Q: A tryptophan on a loop lies beside the helices that form this site on a DUF982 domain-containing protein from Rhizobium. The binder is an 82-residue minibinder.

Target, possibly one domain of the protein: MKWHTSAEFAPLMLVVSGSEKYKLVATLFQAAEMLTASWPIDDGEEYLIAIRACRNAIHGEIPAQDARAALIRAADEAGISVITVH

Starting binder: SVAAALKAVKALLSEAKKLYQKIKDMKLSDDDKKKYKKMAEEFYKKAKEYEKKFDGMSDDIADAVFMTKFAVNAIKKKVASD

How do they meet?

A: The binder's helix 3 runs along that tryptophan, W3, and the target's nonpolar F29, A32, I51 and I58, flanked by the charged E33, R52 and R55. Binder helix 1 touches target A37. All structures and binding outcomes here are computed predictions, not measurements.

Q: The first step is F66I. In helix 3, the binder's F66 nestles among target W3, A32, C54, R55 and I58. What happens?

A: It underperforms the start by a wide margin in silico, with no reliable bound pose. Isoleucine is also hydrophobic, so the pocket probably needs the ring's size or flat shape.

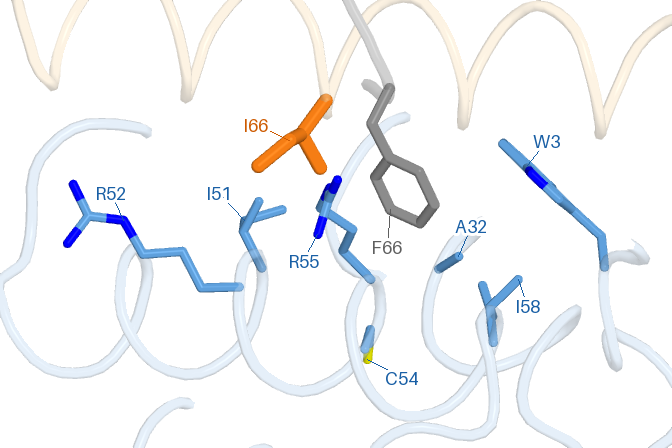
F66I beside target W3, A32, C54, R55 and I58, with the old side chain gray, the new one orange and target residues blue. Dashes in these pictures mark polar contacts in a single prediction; a bond that most other predictions lack is treated as absent in the text.

Q: What about A62E, where the binder's alanine just grazes target R55?

A: That swap underperforms in silico. The glutamate forms a salt bridge with R55, and binder M67 gains contact with target T36, so the contacts don't explain the loss.

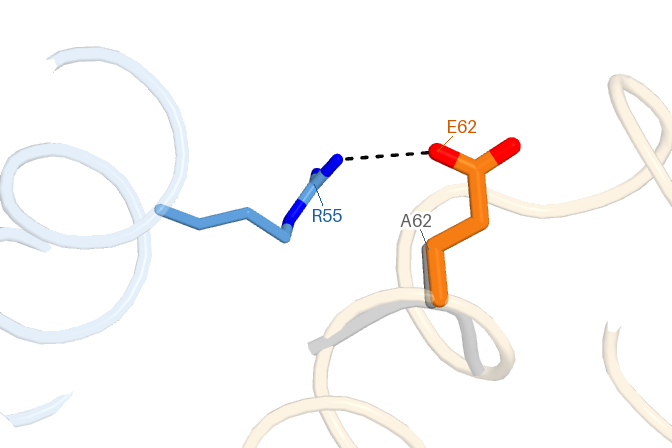
A62E beside target R55.

Q: Farther along helix 3, A74 scarcely reaches target A37. How does A74K fare?

A: In silico, it underperforms. The lysine lies against target E33 and A37 without a salt bridge, so perhaps its charge is poorly compensated.

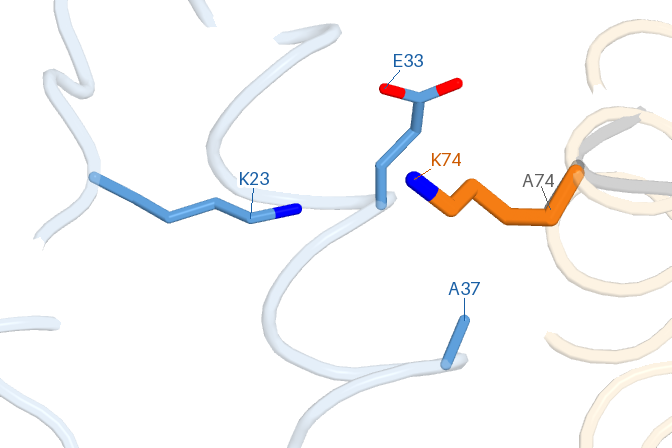
A74K with target K23, E33 and A37.

Q: Binder D59 touches target R52 and pairs with R55, while binder D60 and K77 pair with target R52 and E33, respectively. What does D59P/D60T/K77G do?

A: It underperforms heavily in silico. Those salt bridges vanish, and binder F66 loses target C54. Lost charge pairing is a likely cause, though proline and glycine may also weaken helix 3.

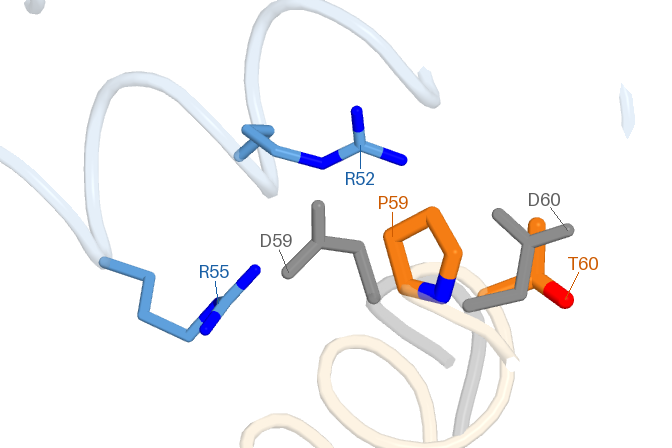
D59P/D60T with target R52 and R55.

Q: In helix 1, the binder's Q21 hydrogen-bonds to the backbone of target A37. And Q21F?

A: It comes out about level in silico, so Q21 stays. The phenylalanine only brushes A37, suggesting that the hydrogen bond contributes little.

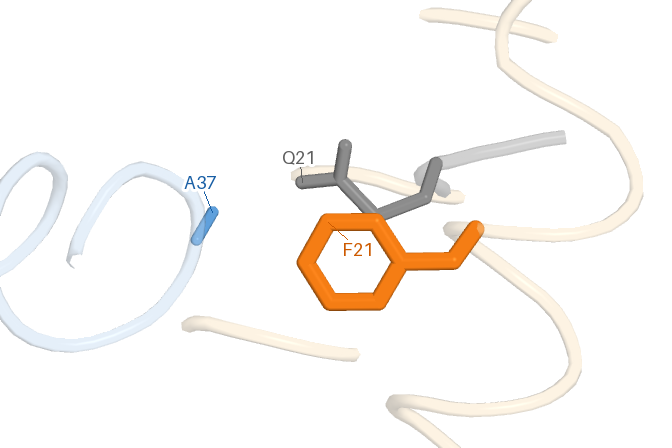
Q21F beside target A37.

Q: Next is K69P/F70N/D82S. Binder K69 rests on target W3, and binder F70 on target W3, F29, A32, E33, T36 and I58. The binder's terminal D82 has no steady partner. How does it compare?

A: This step greatly underperforms in silico, and the binder cannot be placed with confidence. Proline may disrupt helix 3 and asparagine may suit the nonpolar patch poorly, but their effects can't be separated.

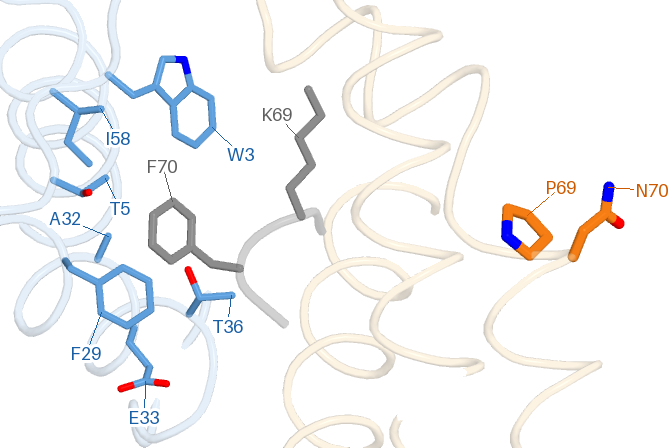
K69P/F70N laid onto the earlier design's pose, near target W3, F29, A32, E33, T36 and I58.

Q: What if the binder's F66, in its pocket between target W3 and I58, gets the swap F66Y?

A: Tyrosine underperforms severely in silico, leaving no trustworthy pose. Its hydroxyl may lack room or a hydrogen-bond partner. Together with F66I, this suggests a pocket selective for both shape and nonpolar character.

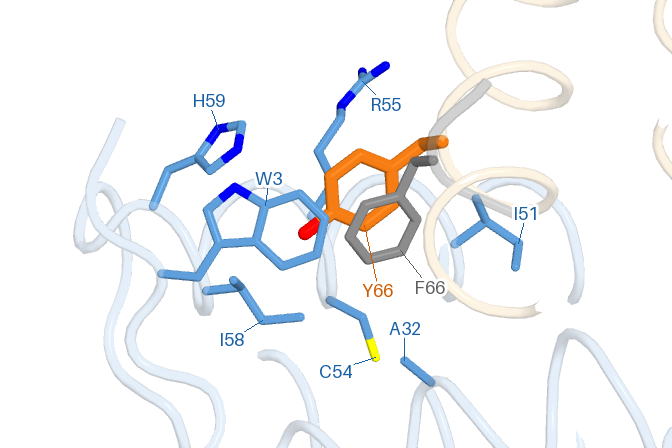
F66Y among target W3, A32, I51, C54, R55, I58 and H59.

Q: And V65I/F70I? Binder V65 makes no lasting target contact, while F70 covers the patch around target F29 and A32.

A: The pair outperforms the start in silico and becomes the working design. I70 keeps the ring's partners except target I58, and binder A74 now meets target E33. A smaller hydrophobic side chain may let the helix settle better, although V65I could contribute indirectly.

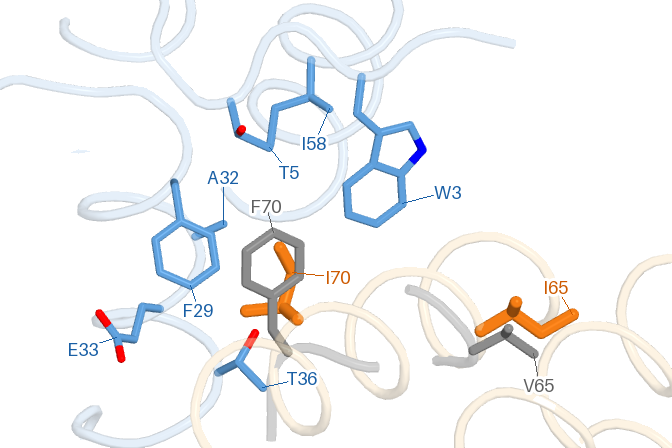
V65I/F70I with target W3, F29, A32, E33, T36 and I58.

Q: The binder's K69 leans on target W3. What comes of K69I?

A: It outperforms the working design in silico and is carried forward. I69 touches the same tryptophan, and a wholly nonpolar side chain probably suits the indole ring better here.

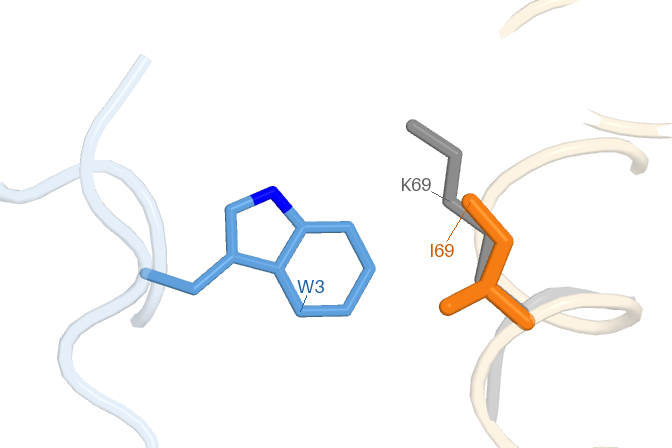
K69I beside target W3.

Q: Then I69K/K77E, changing the binder's I69 on target W3 and its K77, which pairs with target E33?

A: The combination underperforms in silico. K69 still touches W3, but E77 puts a negative charge near E33. Repulsion is plausible, though undoing the previous gain could itself account for the drop.

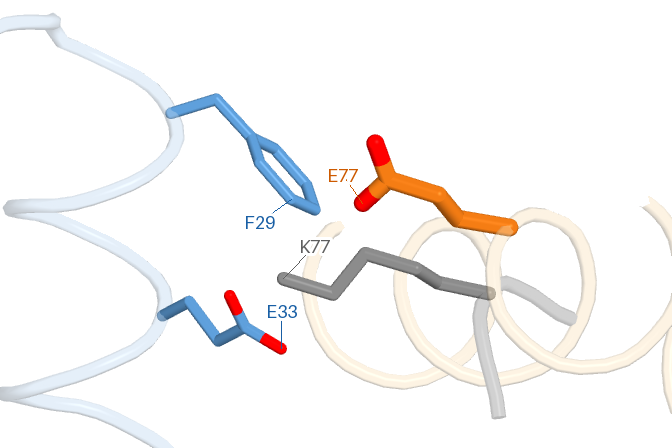
K77E with target F29 and E33.

Q: Binder I70 now sits against target F29, A32, E33 and T36, while binder K76 and D82 have no stable contacts there. How does I70N/K76L/D82S do?

A: In silico it underperforms by a long way. N70 retains only A32 and T36, and binder A74 loses target E33. Losing hydrophobic contact with F29 is the likeliest reason, though that swap isn't isolated.

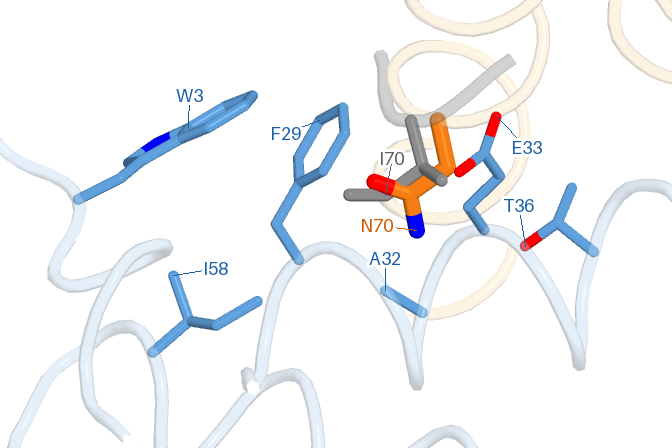
I70N near target F29, A32, E33 and T36.

Q: The binder's D63 touches target I51 and forms salt bridges with R52 and R55, and its F66 fills the neighbouring pocket. What about D63Q/F66Q?

A: It underperforms drastically in silico, and no dependable complex emerges. Glutamine offers neither a negative charge nor an aromatic ring, and either loss could matter.

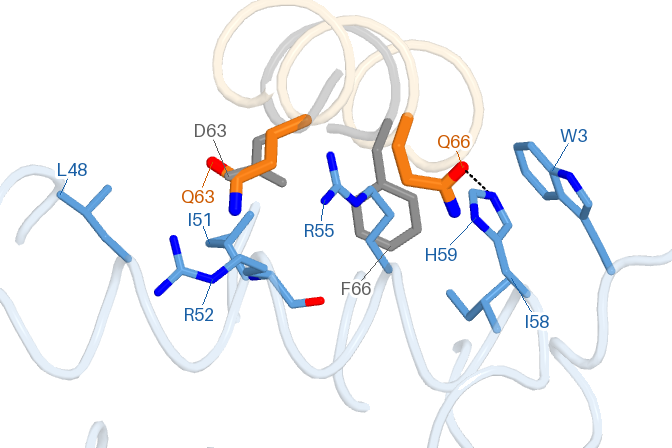
D63Q/F66Q with target W3, I51, R52, R55 and I58.

Q: Take K17Q/I70Q/N73V. On binder helix 1, K17 skims target T36. On helix 3, I70 covers its patch and N73 touches target F29. What is the result?

A: The variant strongly underperforms in silico, with its placement uncertain. A polar residue at binder position 70 is again a suspect, but the other swaps may share the blame.

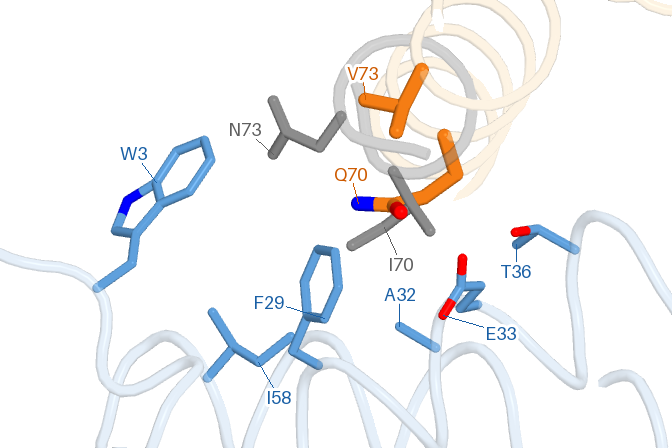
I70Q/N73V near target F29, A32, E33 and T36.

Q: How about I69K/I70T, at the binder's isoleucines on target W3 and the F29 patch?

A: This one underperforms in silico. K69 keeps W3, while T70 holds target A32, E33 and T36 but loses F29. Threonine's branched shape may partly mimic isoleucine, which would fit a milder drop than in the asparagine and glutamine variants. I69K probably costs something too.

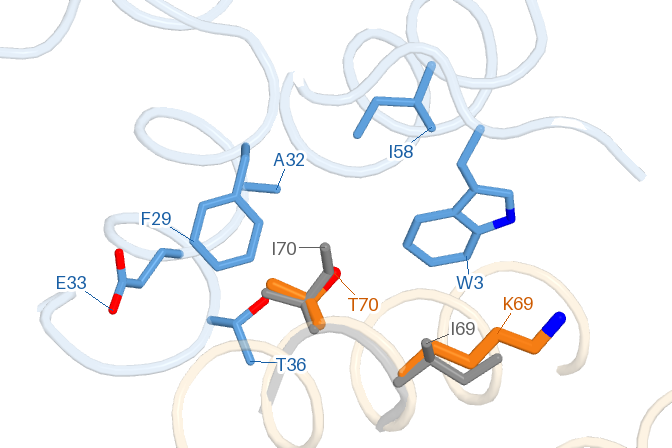
I69K/I70T with target W3, F29, A32, E33 and T36.

Q: Binder M67 contacts target I51, and binder V72 has no regular target partner. What does M67L/V72A give?

A: It underperforms the working design in silico. L67 keeps I51 and adds target T36, and binder D59 gains a salt bridge to target R52, so the contacts offer no explanation. V72A might weaken the binder's own packing.

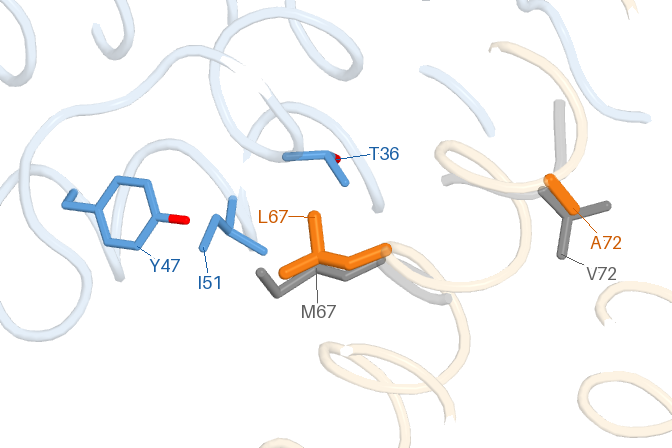
M67L/V72A near target T36, Y47 and I51.

Q: And E42D/M67L/A74M? The binder's E42, in helix 2, has no steady target contact, its M67 touches target I51, and its A74 touches target E33.

A: Together they outperform the working design in silico, and all are kept. D42 stays out of the interface, L67 holds I51, and M74 spreads over target E33, T36 and A37. Binder K17 gains T36, while binder I70 loses E33. Methionine may fill space without the charge that lysine brought to position 74, but no single swap can take the credit.

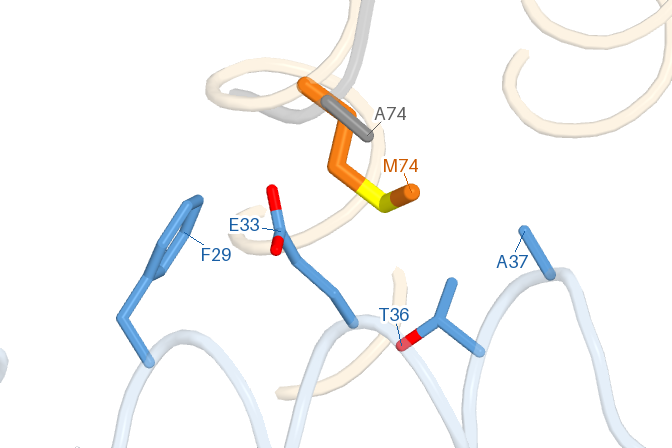
A74M with target F29, E33, T36 and A37.

Q: Which design is best overall?

A: The one carrying E42D/V65I/M67L/K69I/F70I/A74M. It far outperforms the start in silico, and its interface is predicted with confidence.

Its sequence: SVAAALKAVKALLSEAKKLYQKIKDMKLSDDDKKKYKKMAEDFYKKAKEYEKKFDGMSDDIADAIFLTIIAVNMIKKKVASD

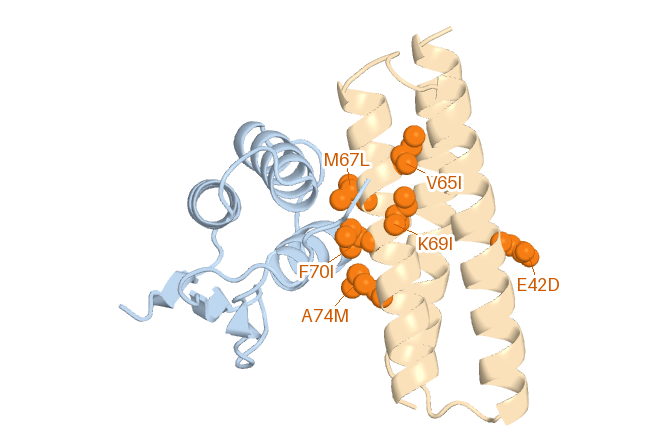
The final complex, with the target pale blue, the binder pale orange and side chains that differ from the start as orange spheres.

Q: So what does this target want from a binder?

A: The predictions favor a helix with a hydrophobic middle and complementary charges at its ends. In the middle, they favor phenylalanine at binder position 66 for the pocket by target W3 and I58, isoleucine at 69 against W3, and a compact hydrophobe such as isoleucine at 70 against target F29. Binder L67 and M74 fit too, though they are supported only as part of a group. At the ends, the predictions favor binder D59, D60 and D63 facing target R52 and R55, and binder K77 facing target E33.

On the binder, they disfavor isoleucine or tyrosine at 66, glutamate at 62 and lysine at 74. Combined swaps also argue against polar residues at 66 or 70, removing or reversing the end charges, and proline or glycine in helix 3.